Antibody side chains against a bacterial four helix bundle protein

The site on this bacterial four helix bundle protein is crowded with charge. Lysines and arginines lie among acidic residues along its helices, with aliphatic and aromatic side chains scattered between them. A binder, here an antibody Fv, has to cover this surface while compensating for the water that each buried charge gives up. All structures here are predictions, and every verdict on binding comes from scoring them, not from measurement.

Target sequence: MANAKQIEFKKRLYRFVLRLIKFIENLKKTQTSRIISDQLLRSGTGILGTYIEGLSSSSKREYTNYFNYSLKSANESKAWVSILKDTGNGDRKEADWILKELEEYSKIFASSILTLKGKK

Starting design: VH: EVKLVESGGDLVKPGGSLKLSCAASGFTFSDYYMSWVRQTPDKRLEWVATISDTGVYTYYPDSVKGRFTISRDNAKNTLYLQMSSLKSEDTAMYYCARGKGPDYYFFLYWGQGTTVTVSS VL: DIELTQSPSSLTVTAGEKVTMSCKSSQSLLNKLLFLNDLTWYQQKPGQPPKLLIYWASIRESGVPDRFTGSGSGRDFTLTISSVQAEDLAVYYCQNDYSYPLTFGAGTKLELK

The two are predicted to dock like this:
């Protein structure tokens, strides 16, 4: 029953990463885009990677640690995409979509962490 | 409720052009990928085109690439398919389709279709 | 391109019987990172658009009766109807939702005696 929602979120993160990679591949070939996109690729793929690792957790503490890493990765990714957008690198509509999606992930991970800690 | 209504199907001669429309309601149109899927007289289903929610990305099978153009007007909640160089094998019922989720590759909502007939 | 081969092309059965139909893919539809098979099943009744039944090989869409079960992995997938009802008269299609181009099987037509 809960599996469908968890599976859907996992697929959402996967498709987000694929779309982020397309965004990176379509960036202007500048020094700024090369340096920032390397960081963005690491942080963006890290959201999915640490989330998948967290699904193997055996305790609430372990889950909380992985969700915190996913949250940090989402927040870091917002910084890199914002810099690319503000320096005129990449399609602005796609940058806005990515930022909106990342904000949703930050809210989801933050809420999940509060629930695991009993703070809601 | 989600509602998709196609229009613009007609009888046209080979080599002709036709523009299909799909009016969307009941959801935030600008958040969703949209697709055209056709069903030929022998009842085979063929995917025809997909456009991303932002309109930045479009996708086509080789059978229609270069002849068909998918587009959208998010302000009017309308999806379009511009068809040119029409062939008899383009004769089909054309469906407007939306995924279960924003960028899903399978379709939960379908219109009732509009018929395109290409004949002499 | 991913080709989907459905078999049989048609079935005639009596209401209450168990029905099994096959969809075979030319390439694996298994995403090994997510352990999800990107295969979709549709039902299409005469005069209607296709209706989503099963997605990711085995997940029933909301409102789809329990008698419909999707199974299989990789290249080989099965749709099973445990006890066919009169309203199940339709053509059943599978779809690759793994990669573009999105492709459909030719369909299995289910008829009742």
């Amino acid at each position: 029953m809960a599996n469908a929602k968890q599976i859907e979120f996992k697929k959402r993160l996967y498709r987000f990463v694929l779309r982020l990679i397309k965004f990176i591949e379509n960036l202007k070939k500048t020094q700024t885009s090369r340096i920032i996109s390397d960081q963005l690729l690491r942080s963006g793929t890290g959201i999915l990677g640490t989330y998948i690792e967290g699904l193997s957790s055996s305790s609430k503490r372990e889950y909380t640690n992985y969700f915190n890493y996913s949250l940090k990765s989402a927040n870091e990714s917002k910084a890199w995409v914002s810099i690319l957008k503000d320096t005129g690198n990449g399609d602005r509509k796609e940058a806005d979509w990515i930022l909106k999606e990342l904000e949703e992930y930050s809210k989801i991970f933050a809420s999940s962490i509060l629930t695991l800690k009993g703070k809601k | 409720e989600v509602k998709l209504v196609e229009s613009g199907g007609d009888l046209v001669k080979p080599g002709g052009s036709l523009k299909l429309s799909c009016a969307a309601s009941g959801f935030t149109f600008s958040d969703y990928y949209m697709s055209w899927v056709r069903q030929t007289p022998d009842k085979r289903l063929e995917w025809v085109a997909t456009i991303s929610d932002t309109g930045v990305y479009t996708y086509y099978p080789d059978s229609v690439k270069g002849r068909f153009t998918i587009s959208r007007d998010n302000a009017k909640n309308t999806l379009y398919l511009q068809m040119s160089s029409l062939k008899s094998e383009d004769t089909a019922m054309y469906y407007c389709a939306r995924g279960k989720g924003p960028d899903y590759y399978f379709f939960l909502y379908w219109g009732q279709g509009t018929t395109v007939t290409v004949s002499s | 391109d991913i080709e989907l081969t459905q078999s049989p092309s048609s079935l005639t059965v009596t209401a209450g019987e168990k029905v099994t139909m096959s969809c075979k893919s030319s390439q694996s539809l298994l995403n090994k990172l997510l352990f999800l098979n990107d295969l979709t099943w549709y039902q299409q009744k005469p005069g209607q658009p296709p209706k989503l039944l099963i997605y990711w090989a085995s997940i029933r869409e909301s409102g789809v009766p329990d008698r419909f079960t999707g199974s299989g992995s990789g290249r080989d997938f099965t749709l099973t109807i445990s006890s066919v009802q009169a309203e199940d008269l339709a053509v059943y299609y599978c779809q690759n939702d793994y990669s573009y181009p999105l492709t459909f099987g030719a369909g299995t037509k289910l008829e009742l005696k």

Numbering is sequential along each chain and follows no antibody scheme. Binder residues are marked heavy or light, and all others belong to the target. Each step modifies the incumbent, the best design so far.

Step 1 combines heavy K100G with light L33F. Heavy Lys100, in CDR-H3, only grazes Glu8, while light Leu33, in CDR-L1, rests against Tyr14 and Ile52. The result is a predicted loss, and the starting design stays. The glycine has no steady contact, and the phenylalanine keeps Tyr14 but trades Ile52 for Leu48. A looser heavy loop or a poorly fitting ring could be responsible.

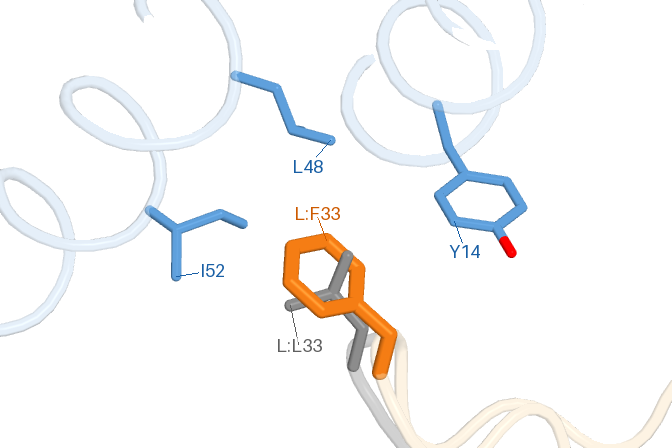
Light L33F is shown with the old side chain in gray, the new one in orange, and target Tyr14, Leu48 and Ile52 in blue. Here and below, any dashes link polar atoms that lie close in one sampled model; some don't hold up in repeat predictions, and the text doesn't count them.

Step 2 makes heavy Y33F, heavy V56I and light L33R. Heavy Tyr33 in CDR-H1 brushes Arg19, heavy Val56 in CDR-H2 lies against Asp91 and Glu94, and light Leu33 meets Tyr14 and Ile52. This variant is far inferior by the score. It cannot be placed reliably on the target. Arginine at a largely nonpolar patch is a plausible cause, though the milder replacements may contribute.

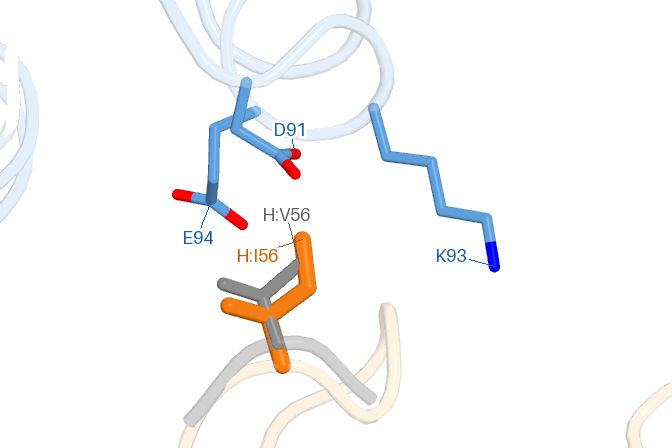
Heavy V56I appears beside target Asp91, Lys93 and Glu94.

Step 3 pairs heavy D53E with heavy Y104D. Heavy Asp53 in CDR-H2 forms a salt bridge with Arg19 and a hydrogen bond to Trp97, close to the like charge of Glu94. Heavy Tyr104 in CDR-H3 skims Glu8. The pair is expected to reduce affinity. Heavy Glu53 keeps both bonds and also leans on Trp97, while heavy Asp104 finds no lasting partner. The contacts do not explain the loss, although a new acid near Glu8 may be unfavorable.

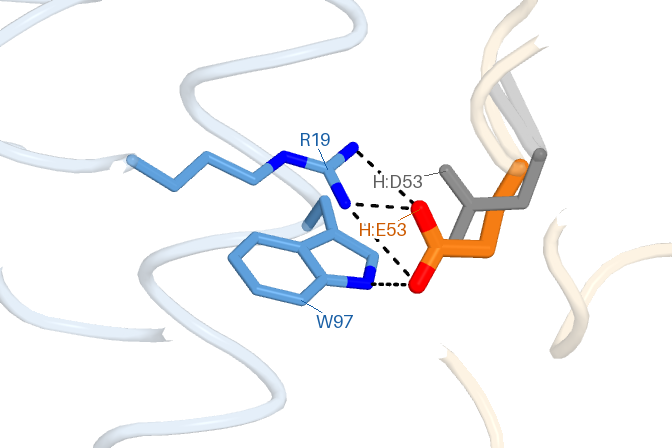
Heavy D53E is drawn with target Arg19 and Trp97.

Step 4 brings together heavy D53N, light N31G and light L33F. The aspartate bonds to Arg19 and Trp97, light Asn31 in CDR-L1 hydrogen bonds to Tyr14, and the leucine touches Tyr14 and Ile52. The combination is predicted to be harmful. Heavy Asn53 offers Arg19 only a hydrogen bond, the glycine leaves Tyr14, and light Leu34 loses its backbone hydrogen bond to Lys10. The phenylalanine reaches Tyr14, Leu48 and Ile52, apparently too little to offset the lost polar interactions.

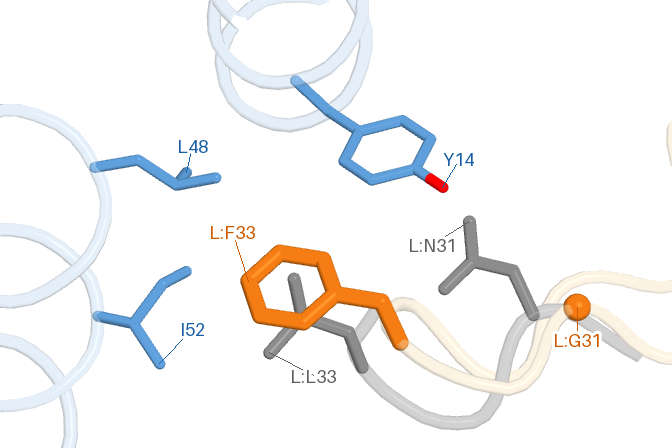
Light L33F and N31G are seen with target Tyr14, Leu48 and Ile52.

Step 5 introduces heavy T54D and heavy K100E. Heavy Thr54 in CDR-H2 contacts Lys93 and hydrogen bonds to Glu94, while heavy Lys100 just reaches Glu8. A large predicted loss follows, with no dependable model of the complex. Each replacement puts a carboxylate near a target glutamate, so repulsion is a reasonable guess.

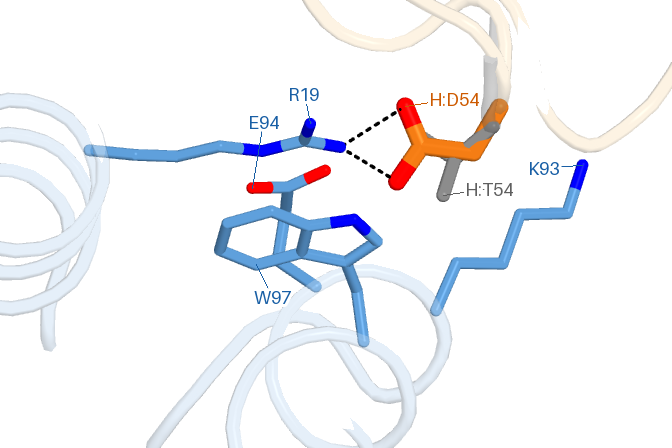
Heavy T54D is shown among target Arg19, Lys93, Glu94 and Trp97.

Step 6 tries heavy Y57R and heavy D103Y. Heavy Tyr57 in CDR-H2 lies across Lys22 and Glu94, and heavy Asp103 in CDR-H3 sits against Arg15. These replacements are expected to hurt badly, and the binding geometry becomes uncertain. Adding a positive charge beside Lys22 while removing a negative one beside Arg15 probably suits this basic stretch poorly.

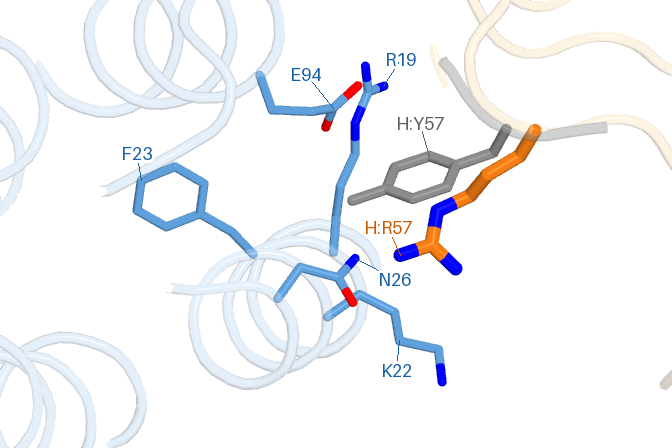
Heavy Y57R appears with target Arg19, Lys22, Phe23, Asn26 and Glu94.

Step 7 applies heavy T54W and light N31V. The threonine touches Lys93 and hydrogen bonds to Glu94, and the asparagine hydrogen bonds to Tyr14. The variant is superior by the score and becomes the incumbent. Heavy Trp54 lies against Lys93 and light Val31 against Tyr14. Light Leu33 shifts from Ile52 to Leu48, and heavy Asp53 loses its bond to Trp97. Nonpolar contact with a lysine's carbon chain or a tyrosine ring may be worth more here than hydrogen bonds that water can also supply, but neither replacement can be credited alone.

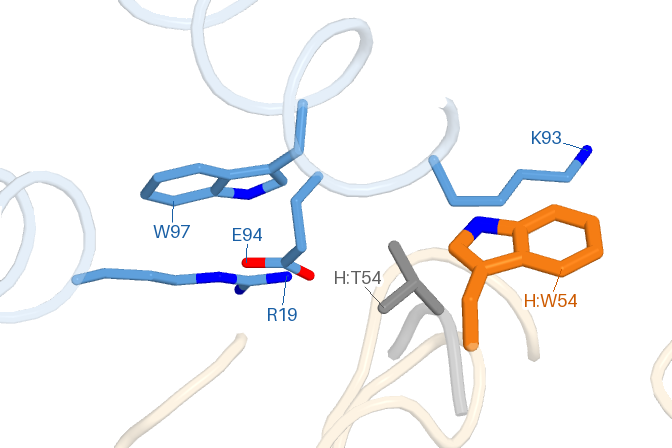
Heavy T54W is drawn beside target Arg19, Lys93, Glu94 and Trp97.

Step 8 combines heavy G101P with light L36I. Heavy Gly101 in CDR-H3 has no stable contact, while light Leu36 in CDR-L1 covers Ile7 and Lys11. The outcome is a predicted gain, and both replacements carry forward. The isoleucine keeps the same partners. The new proline makes no steady contact itself, but its neighbor, heavy Pro102, now meets Glu8, Lys11 and Arg12. Light Tyr55 loses a hydrogen bond to Glu8, and light Ile59 eases off Ile7. Proline may hold the loop in a useful shape, although the isoleucine could also contribute.

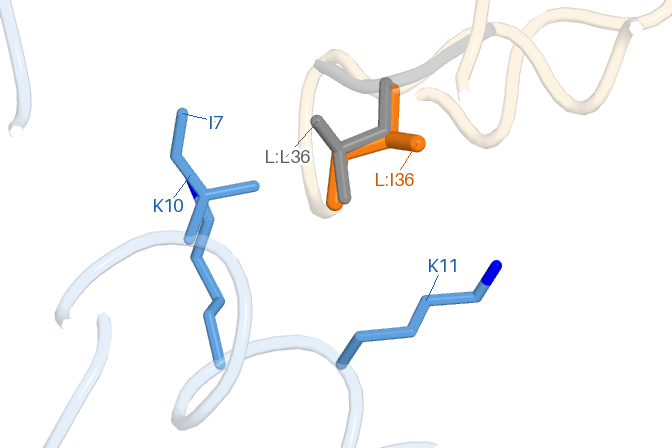
Light L36I is shown with target Ile7, Lys10 and Lys11.

Step 9 makes heavy Y57W and light L34I. The tyrosine contacts Lys22 and Glu94. Light Leu34 in CDR-L1 sits among Lys10, Lys11 and Tyr14, with a backbone hydrogen bond to Lys10. The pair is predicted to be harmless but no real help, so the incumbent stays. The tryptophan adds contact with Asn26 and a hydrogen bond to Glu94, and the isoleucine preserves the leucine's interactions. Heavy Pro102 loses Glu8, which may offset the additions.

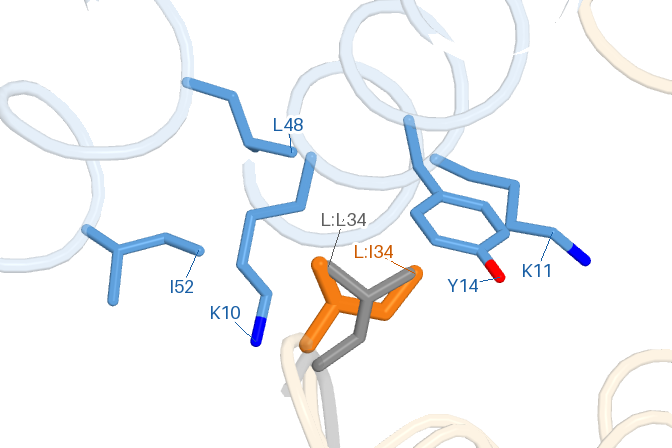
Light L34I appears near target Lys10, Lys11 and Tyr14.

Step 10 applies the reversions heavy W54T and heavy P101G. The tryptophan rests on Lys93, and the proline has no persistent partner. Reverting them is expected to reduce affinity, so both are retained. In the variant, the threonine touches Lys93 and bonds to Glu94 again, and heavy Asp31, heavy Asp53 and heavy Asp103 regain interactions with target Lys100, Trp97 and Arg15, respectively. However, heavy Tyr33 loses its packing with Arg19, and heavy Pro102 loses Glu8 and Lys11. That packing seems to outweigh the recovered interactions.

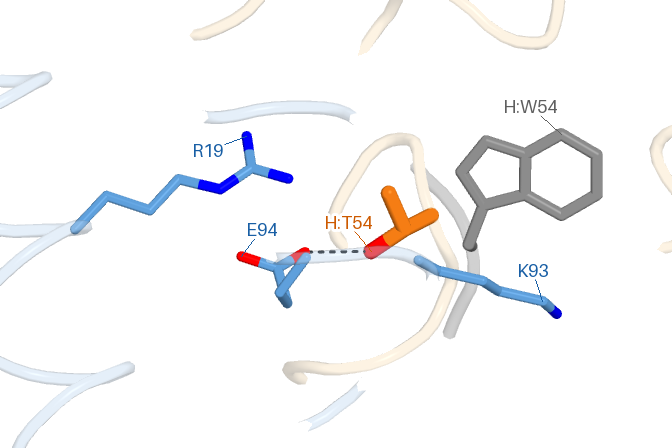
Heavy W54T is seen with target Arg19, Lys93 and Glu94.

Step 11 introduces heavy Y33E, heavy P102L and light L34F. The tyrosine lies against Arg19, the proline against Glu8, Lys11 and Arg12, and the leucine against Lys10, Lys11 and Tyr14. The set is predicted to be very harmful and yields no trustworthy placement. All three positions already pack against the target, so a lost ring, a changed loop shape or added bulk could each be at fault.

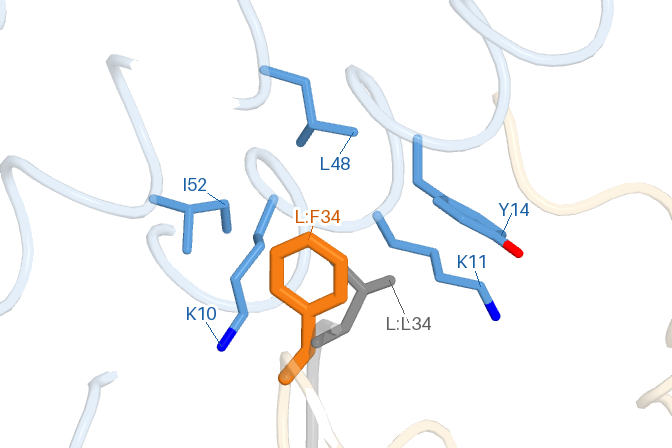
Light L34F, laid onto the earlier design's pose, is shown with target Lys10, Lys11 and Tyr14.

Step 12 tries heavy D53L, light L34M and light I59F. The aspartate pairs with Arg19, the leucine contacts Lys10, Lys11 and Tyr14, and light Ile59 in CDR-L2 grazes Ile7. By the score, this design is far inferior, and its contacts cannot be assigned with confidence. Removing the acid from Arg19 is a likely factor, consistent with step 4, though neither step isolates it.

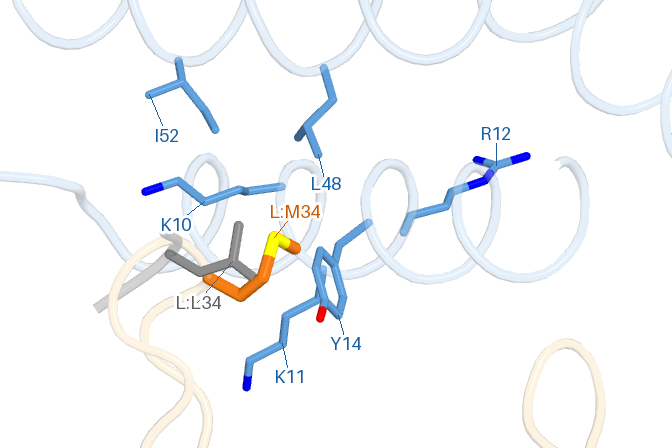
Light L34M is drawn near target Lys10, Lys11, Arg12 and Tyr14.

Step 13 combines heavy Y57D, light I36R and light Y55F. Heavy Tyr57 covers Lys22 and Glu94, light Ile36 covers Ile7 and Lys11, and light Tyr55, in the framework, has no steady contact. The replacements are expected to reduce affinity sharply. No convincing complex emerges, perhaps because aspartate would approach Glu94 and arginine would approach Lys11, setting like charges together.

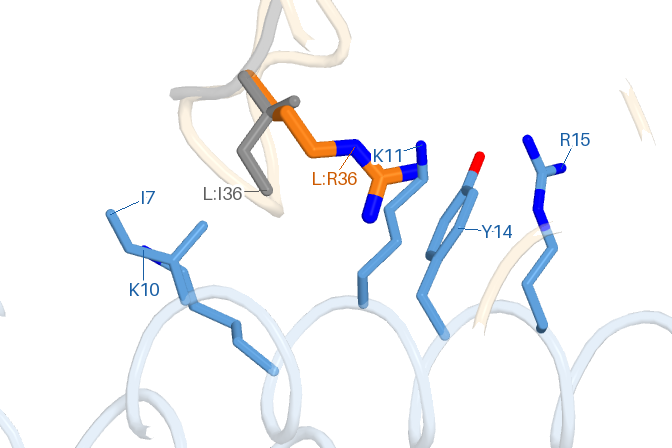
Light I36R, overlaid on the earlier design's pose, appears with target Ile7, Lys10, Lys11, Tyr14 and Arg15.

Step 14 makes heavy Y57L, light D38Y and light L39I. The tyrosine touches Lys22 and Glu94. In CDR-L1, light Asp38 forms a salt bridge with Lys11, and light Leu39 has no regular target partner. The predicted loss is large, and the antibody's position is left unresolved. The removed salt bridge and the missing heavy-chain ring are both plausible causes.

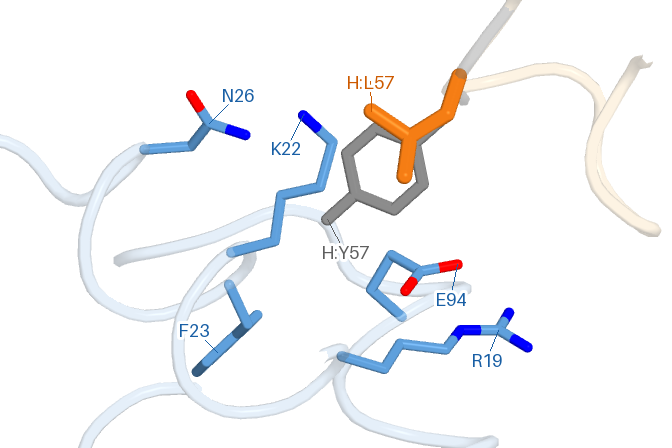
Heavy Y57L, placed on the earlier design's pose, is shown with target Lys22, Asn26 and Glu94.

Step 15 joins heavy Y33W to heavy Y57W and light L34I. Heavy Tyr33 rests on Arg19, heavy Tyr57 on Lys22 and Glu94, and light Leu34 on Lys10, Lys11 and Tyr14. Together they are expected to enhance affinity, and all three replacements enter the incumbent. Heavy Trp33 keeps Arg19, the other two repeat their contacts from step 9, and light Leu33 loses Tyr14. Since those two alone make little difference, the comparison points to heavy Y33W, at least in this background. Its broader ring probably gives the arginine a better surface to lie on.

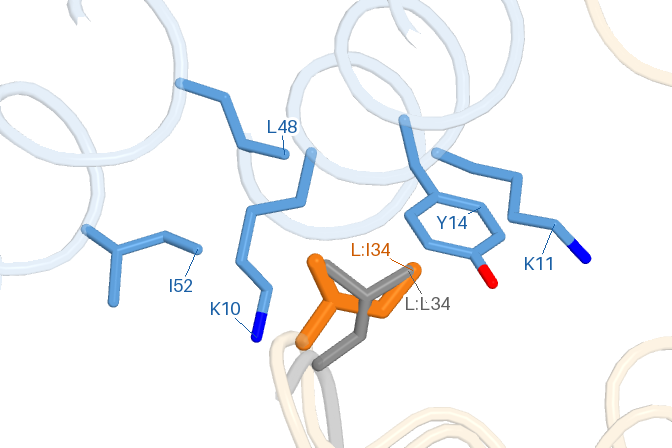
Light L34I is seen beside target Lys10, Lys11 and Tyr14.

Step 16 pairs heavy D103G with light L33G. The aspartate now forms salt bridges with Lys11 and Arg15, and the leucine touches Leu48. This pair is expected to hurt greatly, and the incumbent stands. Heavy Gly103 has no lasting contact and light Gly33 only skims Ile52, although light Tyr55 regains its bond to Glu8. Lost charge pairing, lost packing and greater loop flexibility may all contribute.

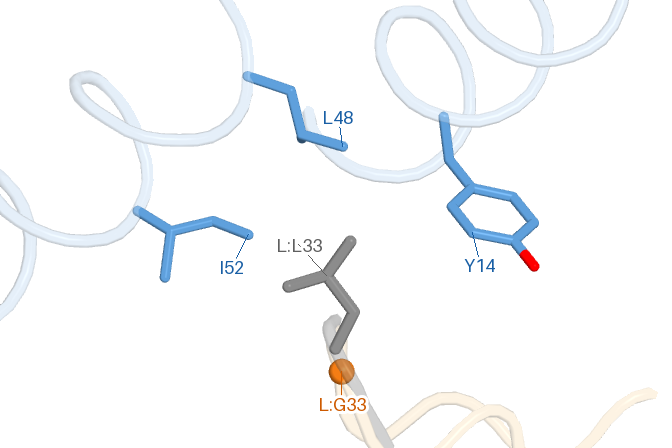
Light L33G is drawn with target Tyr14, Leu48 and Ile52.

The best design overall comes from step 15. It carries heavy Y33W, T54W, Y57W and G101P with light N31V, L34I and L36I. It is far superior to the start by the score, and its interface is predicted with confidence.

Final design: VH: EVKLVESGGDLVKPGGSLKLSCAASGFTFSDYWMSWVRQTPDKRLEWVATISDWGVWTYYPDSVKGRFTISRDNAKNTLYLQMSSLKSEDTAMYYCARGKPPDYYFFLYWGQGTTVTVSS VL: DIELTQSPSSLTVTAGEKVTMSCKSSQSLLVKLIFINDLTWYQQKPGQPPKLLIYWASIRESGVPDRFTGSGSGRDFTLTISSVQAEDLAVYYCQNDYSYPLTFGAGTKLELK

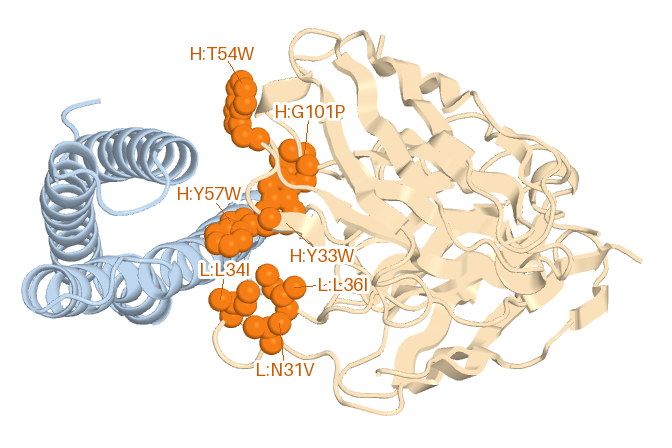
The whole final complex has the target in pale blue, the binder in pale orange, and side chains that differ from the start as orange spheres.

The predictions favor acids placed directly at the target's basic residues: heavy Asp53 at Arg19, and heavy Asp103 and light Asp38 at Lys11 and Arg15. Around these they favor broad aromatic rings, with heavy Trp33 on Arg19, heavy Trp54 on Lys93, and tyrosine or tryptophan at heavy position 57 across Lys22 and Glu94. Light Trp56, over Ile7, Glu8 and Lys11, and heavy Tyr105, on Arg15, fit this pattern but remain untested.

In CDR-L1, the models favor aliphatic side chains at light positions 31, 33, 34 and 36, covering Ile7, Tyr14, Leu48 and the nearby lysines. In CDR-H3, they favor prolines at heavy positions 101 and 102, the first probably for loop shape and the second for contact. They argue against removing the paired acids, adding charges beside like charges, and cutting contact residues back to glycine. Variants with phenylalanine or arginine in the aliphatic CDR-L1 positions also fare poorly. Because every step combines replacements, these patterns are firmer than the verdict on most single residues.